Replacements in a two-helix minibinder against G10 protein

The binder covers a surface formed by two helices and neighbouring loops of G10 protein from Chlamydomonadales, where hydrophobic side chains lie among charged ones.

Target sequence, possibly one domain of the protein: MSLRRKLKGKKPPEGWELIEEVIEDFEQQLKEAVNEEHEGKRKTELTWKIHRLHWEKNRFIYDLMYQRKVMSRELFEWLVREKVADGSLIAKWRKPGYEILCSMLAIQKGNHNFGTTSHCRVPLRARAKQQRITPDVQTGCISCASGDGK

Starting binder, 71 residues: EEEEEEEDEEEDELLIRFLRLILYLFERYKSGKFHHHHHHHYRKLYRALLRRAARSRSPAVRRLKRQLQAA

Structure prediction before any mutation:
């Protein structure tokens, strides 16, 4: 379902029309990534692409709201209410240590493996010397700890 | 600026703010100080803003549009 159909009949706040095309482009790319046929070997790449697109869409919104401060509070809250923006992830980016967090999954303790966080949360400088630098299986993130730059 | 109609600028205030952001980012990019992964998305934002600016009668919007096109 396209973003336009999802928002049909809803009255957006002032400023939506300025960012609508950019947001709609993200949503179209996400839709295509979800619906993309696999050759069997591309599931991990496809999953990682979905997480990357989600991160980039929300980072764009975060940047406009909190870094560049050109977005109104009304528009931002509307985006969160309509689930266009990921409020939980954006809120985490405002916290020390999580400024570039790749996904809430990286800090979620819902699995049965002792409630640990993903390895991408360990700063590159703090990793063991022989430890391989590999992407997270779910997100493809190599590093999202503070100071690692994304 | 006093020669421009302030009332039209109020109607386009948010558009003006976004255009000034793009101008600021272009200046940083030209100086080599803007190396952010968001660059592609801001280019798309710029194109959308230019289309909206083309419909504006605001002198401030027209001035910003000229500045951006010269950049």
């Amino acid at each position: 379902m396209s973003l336009r159909r999802k928002l049909k009949g809803k009255k957006p706040p002032e400023g939506w029309e300025l960012i609508e095309e950019v947001i709609e482009d993200f949503e179209q790319q996400l839709k295509e990534a979800v619906n993309e046929e696999h050759e069997g070997k591309r599931k991990t790449e496809l999953t990682w692409k979905i997480h990357r697109l989600h991160w980039e869409k929300n980072r764009f919104i975060y940047d406009l709201m909190y870094q560049r401060k050109v977005m109104s509070r009304e528009l931002f809250e509307w985006l969160v209410r309509e689930k266009v923006a990921d409020g939980s992830l954006i809120a985490k980016w405002r916290k020390p240590g999580y400024e570039i967090l790749c996904s809430m999954l990286a800090i979620q303790k819902g699995n049965h493996n002792f409630g640990t966080t993903s390895h991408c949360r360990v700063p590159l400088r703090a990793r063991a010397k022989q430890q391989r630098i590999t992407p997270d299986v779910q997100t493809g993130c190599i590093s999202c700890a503070s100071g690692d730059g994304k | 600026e006093e020669e421009e109609e302030e009332e039209d600028e109020e109607e386009d205030e948010l558009l003006i703010r976004f255009l000034r952001l793009i101008l600021y980012l272009f200046e940083r990019y030209k100086s080599g100080k803007f190396h952010h992964h968001h660059h592609h998305h801001y280019r798309k934002l710029y194109r959308a803003l230019l289309r909206r600016a083309a419909r504006s009668r605001s002198p401030a919007v027209r001035r910003l549009k000229r500045q951006l096109q010269a950049a």

All structures and effects described here come from computation, not from experiment. Each round makes replacements in the template, the best binder so far, and is compared with it.

Round 1. L14V and R17W alter helix 1, where L14 rests on target E14 and L18, and R17 on target V70. The variant is expected to be a much weaker binder. It has no reliable placement on the target, so its contacts cannot be read. Valine may be too short, or tryptophan too bulky.

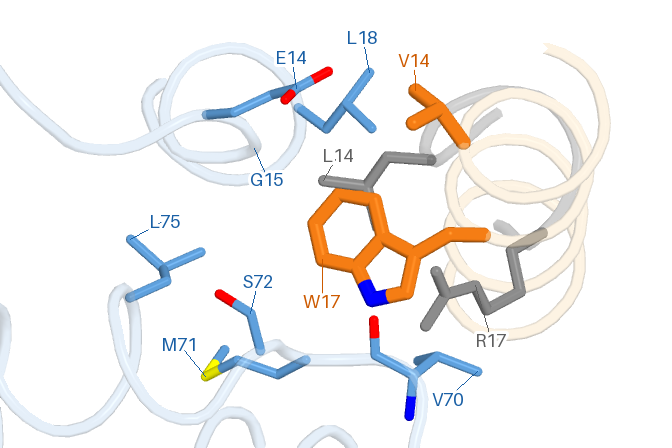
L14V and R17W near target E14, L18 and V70, with old side chains gray, new ones orange and target residues blue. Only one of the repeated predictions is pictured each time, with dashes for its possible hydrogen bonds; the description keeps to bonds found in a majority of the models.

Round 2. E27R changes a helix 1 residue with no steady contact, and H41P changes a helix 2 residue lying against target F26 and F60. Predicted affinity increases, and this becomes the template. R27 makes no steady contact either, while P41 keeps both phenylalanines. A compact nonpolar ring may suit them better than histidine, though the contacts alone do not explain the gain.

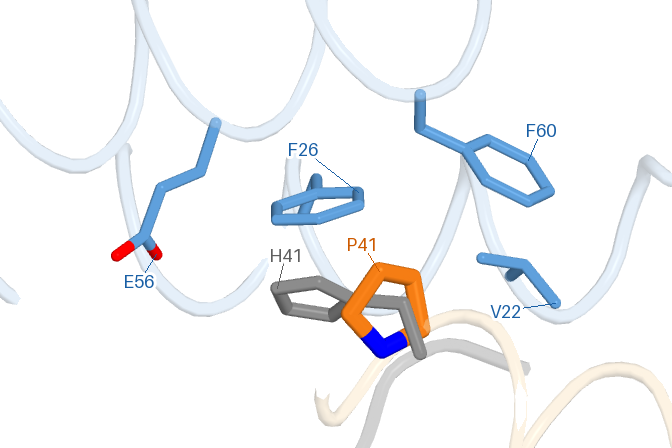
H41P beside target V22, F26 and F60.

Round 3. F18L and R52N replace a helix 1 phenylalanine touching target L18, I19, L64 and V70, and a helix 2 arginine touching target E17 and L18. The pair comes out far behind in the prediction. The binding mode becomes uncertain, perhaps because leucine cannot fill the hydrophobic patch as an aromatic ring does.

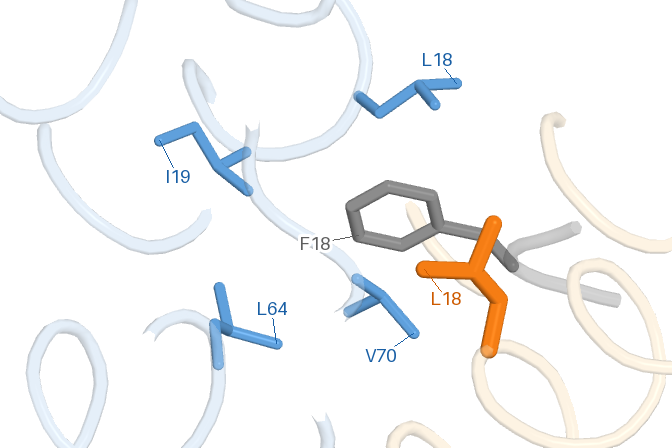
F18L among target L18, I19, L64 and V70.

Round 4. H37Y, H40R, K44I and A48T all fall in helix 2. Neither histidine has a steady contact, K44 forms a salt bridge with target D25, and A48 touches target E21. The set is predicted to stabilize the complex and is carried forward. Y37 lies on target W55 and R59, while R40 takes over the D25 bridge and touches Q29. I44 meets target E21, V22 and D25, and T48 touches target L18 and hydrogen bonds to E21. Binder R47 also pairs with E21. Broader packing with the bridge preserved probably helps.

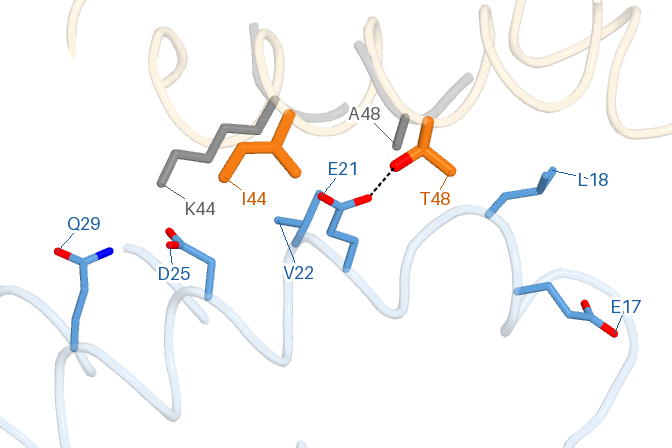
K44I and A48T facing target L18, E21, V22 and D25.

Round 5. The replacements are R17F, R40Q, L49I and R51K. R17 hydrogen bonds to the target K69 backbone and touches V70, R40 and R51 pair with target D25 and E21, and L49 touches target L18. Predicted affinity decreases sharply. No dependable complex emerges, and disturbing three arginine contacts at once is a plausible cause.

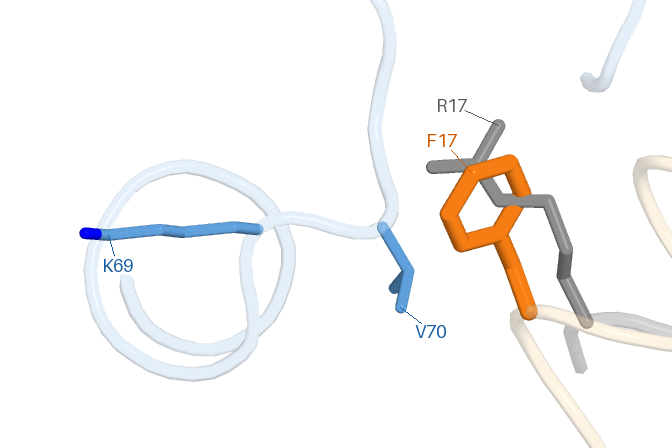
R17F beside target K69 and V70.

Round 6. E11K reverses a helix 1 charge that grazes target E14, and L45F enlarges a helix 2 residue resting on target F60. The prediction is essentially unchanged, so the template stays. F45 reaches target I19, V22, F60 and L64, and binder L15 gains target L18. However, binder L14 loses target E14 and P41 loses F60, so gains and losses may cancel.

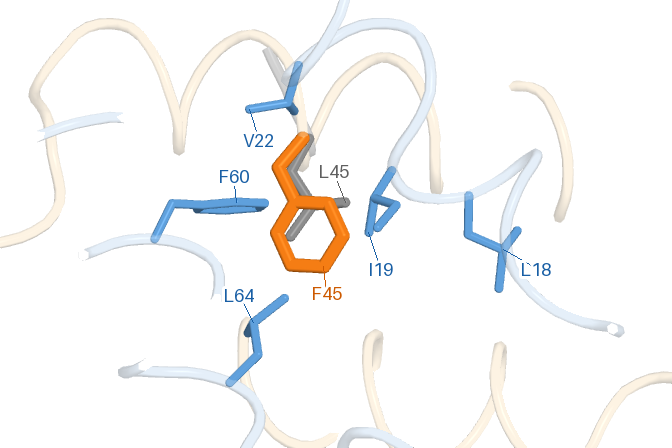
L45F among target I19, V22, F60 and L64.

Round 7. Y37W and L45N change the tyrosine on target W55 and R59 and the leucine on target F60. The result is far inferior by the score. The model cannot place it with confidence. A polar amide probably fits poorly against the hydrophobic centre, though the tryptophan may share the blame.

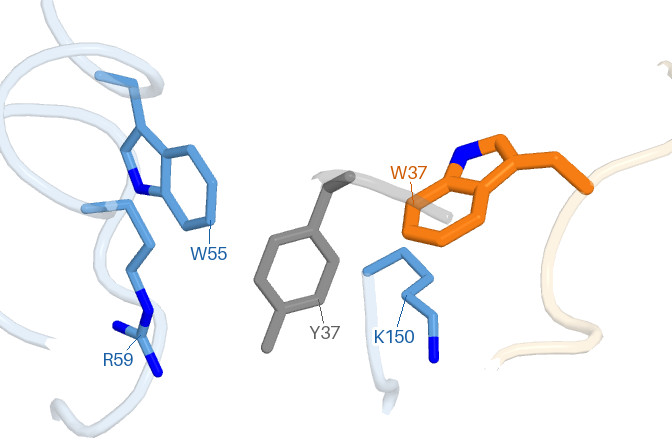
Y37W overlaid near target W55, R59 and K150.

Round 8. L14F, L21F, I44M and R52W span both helices. L14 contacts target E14 and L18, L21 target R68 and V70, I44 target E21, V22 and D25, and R52 target E17 and L18. A much weaker binder is expected. Its position is unresolved, and three new aromatic rings may crowd the interface.

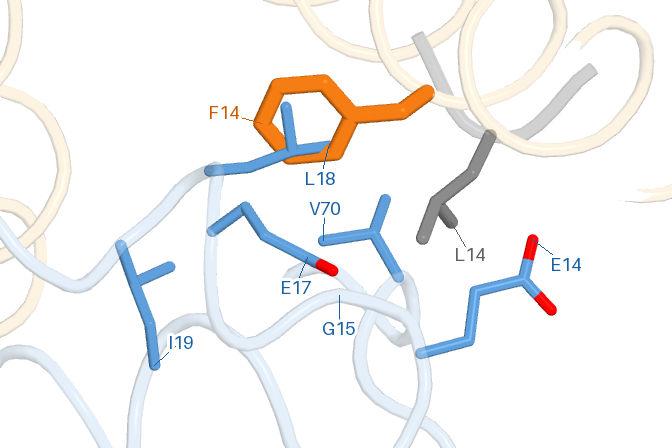
L14F overlaid near target E14, L18 and V70.

Round 9. This round combines Y24Q, R40T, L45Y and R51H. Y24 in helix 1 grazes target R68, L45 sits on target F60, and the arginines pair with target D25 and E21. The combination is predicted to destabilize the complex severely. No trustworthy arrangement is found. Both salt bridges are probably forfeited, and the Y45 hydroxyl may be awkward in nonpolar surroundings.

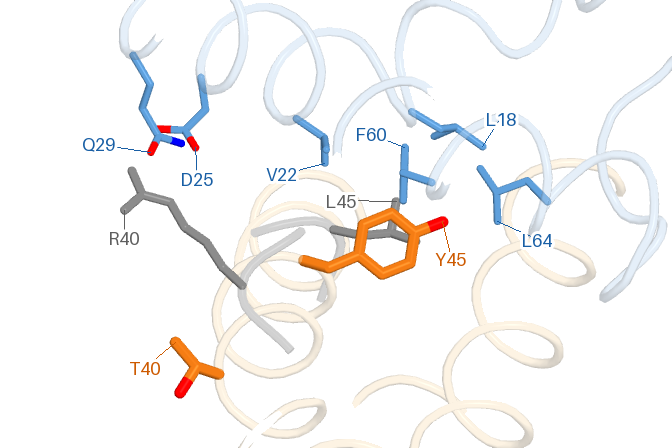
L45Y and R40T overlaid near target V22, D25, Q29 and F60.

Round 10. I44A shortens the side chain covering target E21, V22 and D25, while L49F enlarges one touching target L18. In the prediction, this falls far behind. The binder has no settled position, possibly because alanine leaves a gap or phenylalanine crowds its neighbours.

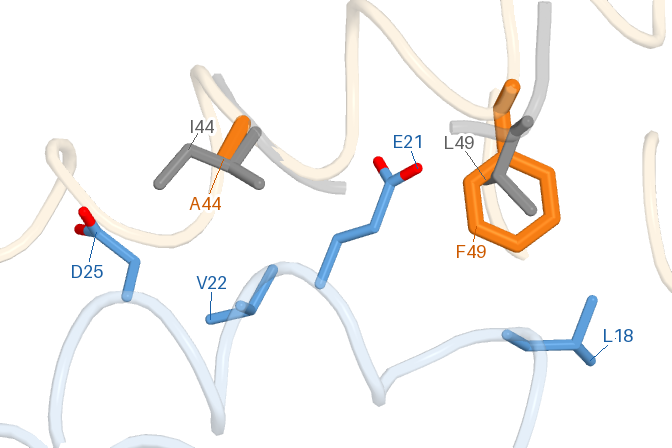
I44A and L49F near target L18, E21, V22 and D25.

Round 11. The replacements are R17L, H36R, Y37W and R40E. R17 contacts target K69 and V70, H36 has no steady partner, Y37 covers target W55 and R59, and R40 holds target D25 and Q29. Predicted affinity drops steeply. L17 keeps V70 but loses the hydrogen bond, and R36, W37 and E40 make no steady contact. Repulsion between E40 and target D25 may help dislodge this end of helix 2.

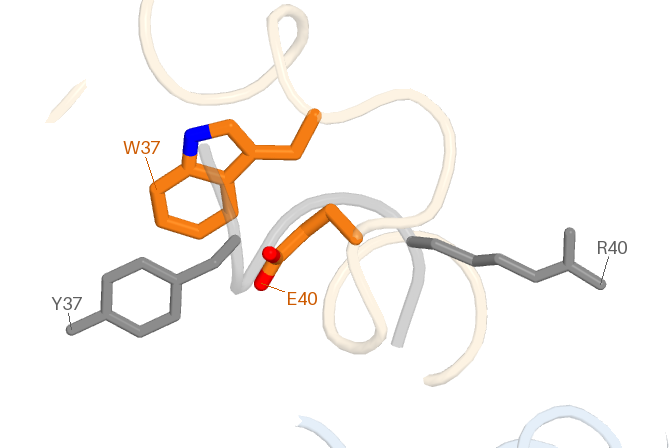
Y37W and R40E overlaid on the earlier binder, with no target residue near enough to draw.

Round 12. E11F and Y24E change two helix 1 residues that only brush target E14 and R68, respectively. The variant is superior by the score and becomes the template. F11 lies against target E17 and L18, with a backbone hydrogen bond to E14, while E24 has no steady partner. The new packing seems to outweigh the costs: binder R17 loses target V70, F18 loses target I19, and R28 sits near the like-charged target R68.

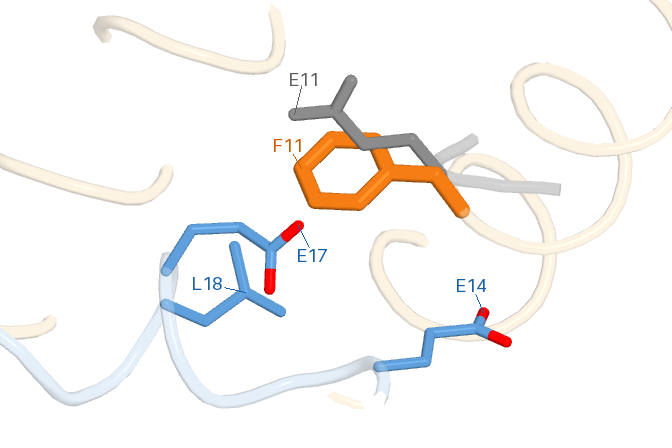
E11F beside target E14, E17 and L18.

Round 13. H36W, H38K, R51S and R52N lie along helix 2. H36 grazes target K150, H38 rests on target R59 and D63, R51 pairs with target E21, and R52 touches target E17. This design is expected to be a weaker binder. W36, K38 and S51 make no steady contact, and binder Y37 leaves target W55, E56 and R59. N52 touches target L18 and binder F18 regains I19, apparently too little to compensate.

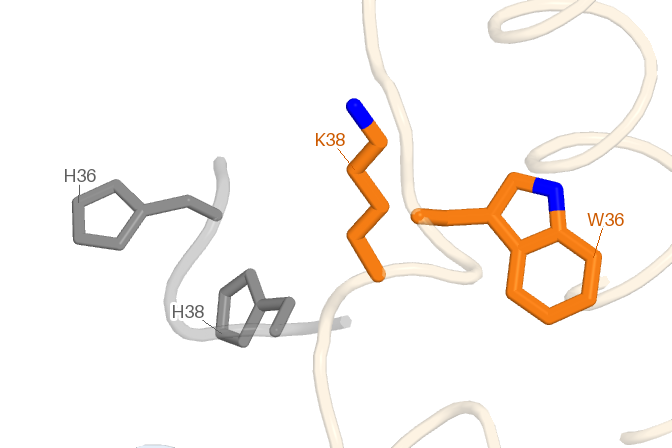
H38K and H36W overlaid on the earlier binder, with no target residue in drawing range.

Round 14. F18R and L45I replace the ring on target L18, L64 and V70 and the leucine on target F60. By the score, the variant is greatly inferior. No convincing placement results. Burying a charge in the hydrophobic patch is the likelier problem, although the isoleucine is not tested alone.

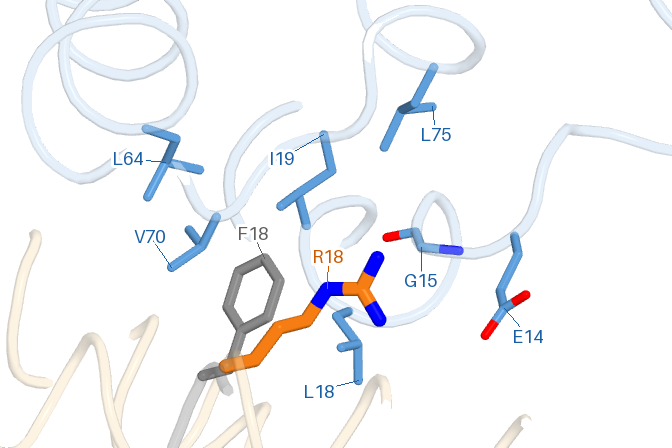
F18R overlaid among target L18, I19, L64 and V70.

Round 15. L14A and L21P replace the helix 1 leucines on target E14 and L18 and on target R68 and V70. The prediction puts this far behind. A14 keeps only E14 and P21 only V70, though binder L25 now meets R68 and E10 no longer crowds target E14. Packing is reduced, and a mid-helix proline probably distorts the backbone.

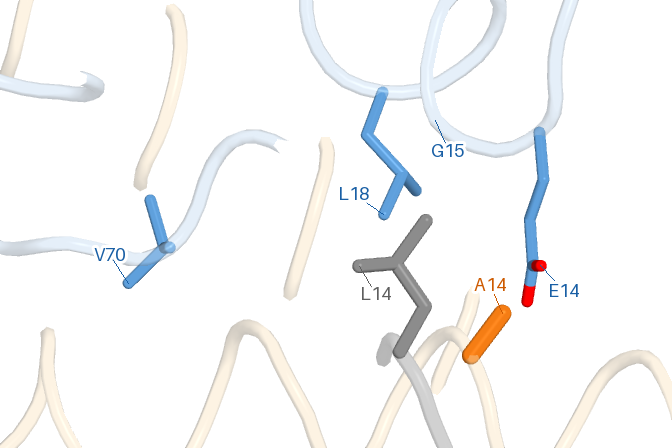
L14A near target E14, L18 and V70.

Round 16. L14I and L15T change the leucine on target E14 and L18 and its neighbour, which grazes target L18. Predicted affinity decreases. Both positions keep their contacts, but binder F11 loses its hydrogen bond and its contact with target E17. Two adjacent beta-branched residues may unsettle this part of the helix.

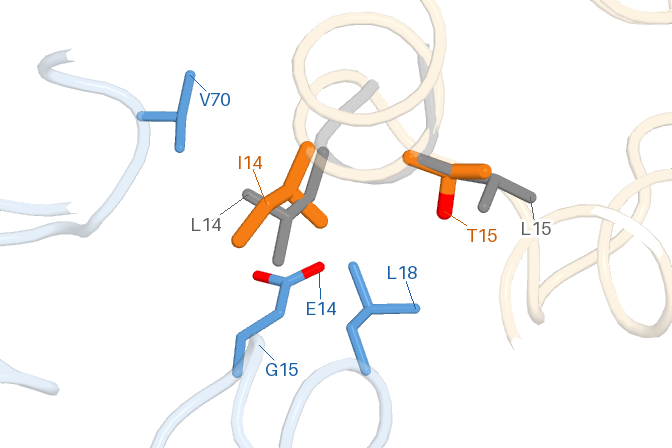
L14I and L15T near target E14, L18 and V70.

Round 17. F18Y, L25V, R28E and S31R run along helix 1. F18 covers target L18, L64 and V70, L25 grazes target R68, R28 lies near that same positive charge, and S31 has no steady contact. The variant is expected to be a stronger binder and becomes the template. Y18, V25 and R31 behave like their predecessors, while E28 and the existing E24 both form salt bridges with R68. Turning repulsion into attraction is the likeliest explanation.

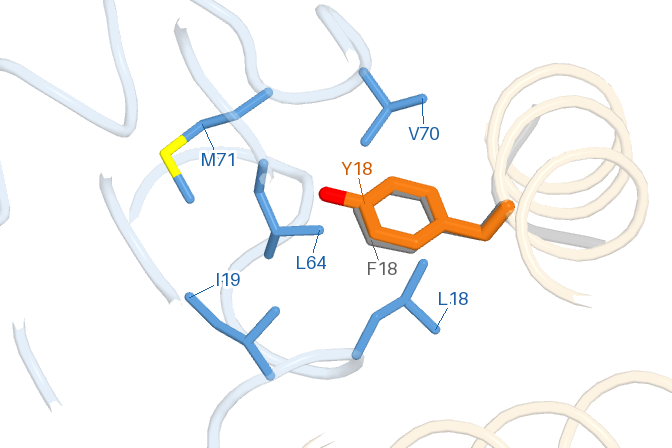
F18Y among target L18, L64 and V70.

Round 18. The replacements are E10N, H36E, P41L and T48V. E10 sits near the like-charged target E14, H36 grazes target K150, P41 touches target F26 and F60, and T48 touches target L18 and hydrogen bonds to E21. Strong destabilization of the complex is predicted. L41 and V48 still pack, but the hydrogen bond is gone, N10 only brushes E14, and E36 has no steady partner. Binder H38 loses target R59 and D63, and R40 loses Q29, suggesting that helix 2 shifts, perhaps around the larger leucine.

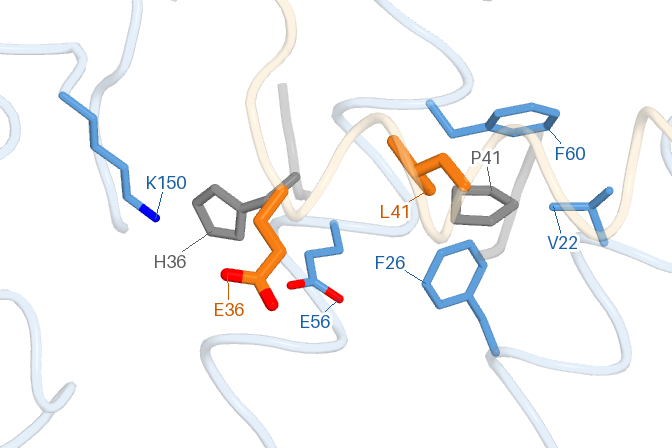
P41L and H36E near target F26, E56, F60 and K150.

Round 19. L14Q, R40Y, L49M and R51Q replace two leucines touching target L18 and the arginines paired with target D25 and E21. This comes out far behind in the prediction. Q14 and M49 keep their contacts, but Y40 offers D25 only a hydrogen bond and Q51 has no steady partner. Binder F11 loses its hydrogen bond and H38 its contacts. New packing by Y18 on target I19 and L45 on V22 apparently cannot offset these losses and the two missing salt bridges.

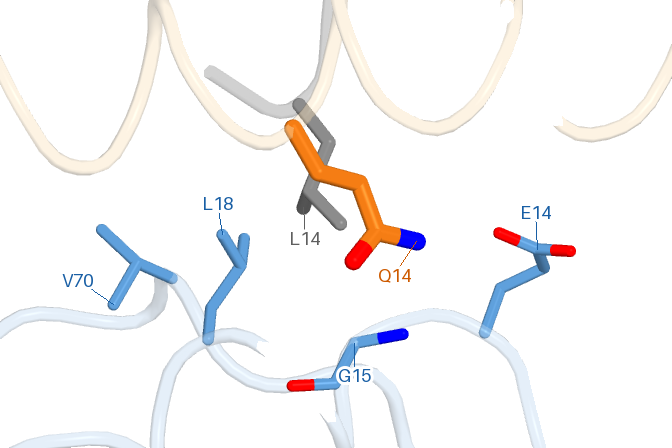
L14Q near target E14, L18 and V70.

The best design comes from round 17 and includes the replacements of rounds 2, 4 and 12. It is far superior to the start by the score, with a confidently modelled interface.

Final binder: EEEEEEEDEEFDELLIRYLRLILEVFREYKRGKFHHYHHRPYRILYRTLLRRAARSRSPAVRRLKRQLQAA

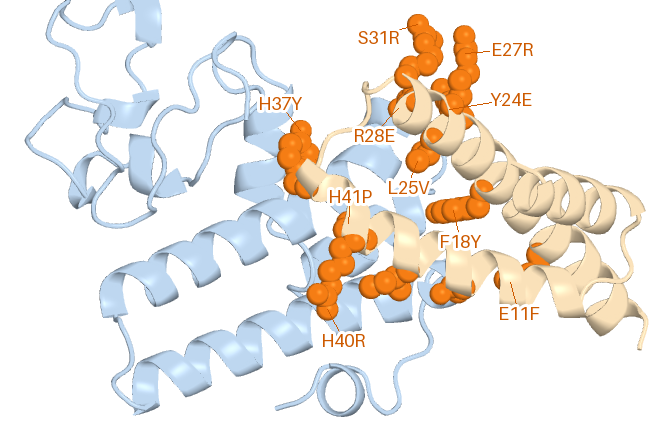
The final complex, with the target pale blue, the binder pale orange and side chains that differ from the start as orange spheres.

The predictions favor a hydrophobic centre bordered by complementary charges, although every round combines replacements, so individual preferences remain inferences. Target L18, L64 and V70 suit an aromatic ring at binder position 18, supported by F11 and leucines at 14, 21 and 49. Target V22, F26 and F60 are covered by binder I44, P41 and L45, with phenylalanine apparently tolerated at 45. Binder Y37 and H38 lie against target R59, while Y42 and T48 hydrogen bond to target D63 and E21. At the edges, the predictions favor arginines at 40 and 51 for target D25 and E21, and glutamates at 24 and 28 for target R68. They disfavor designs that remove those arginines, put charges or amides in the centre, shrink the packing residues, add several bulky rings at once or place proline in the middle of helix 1.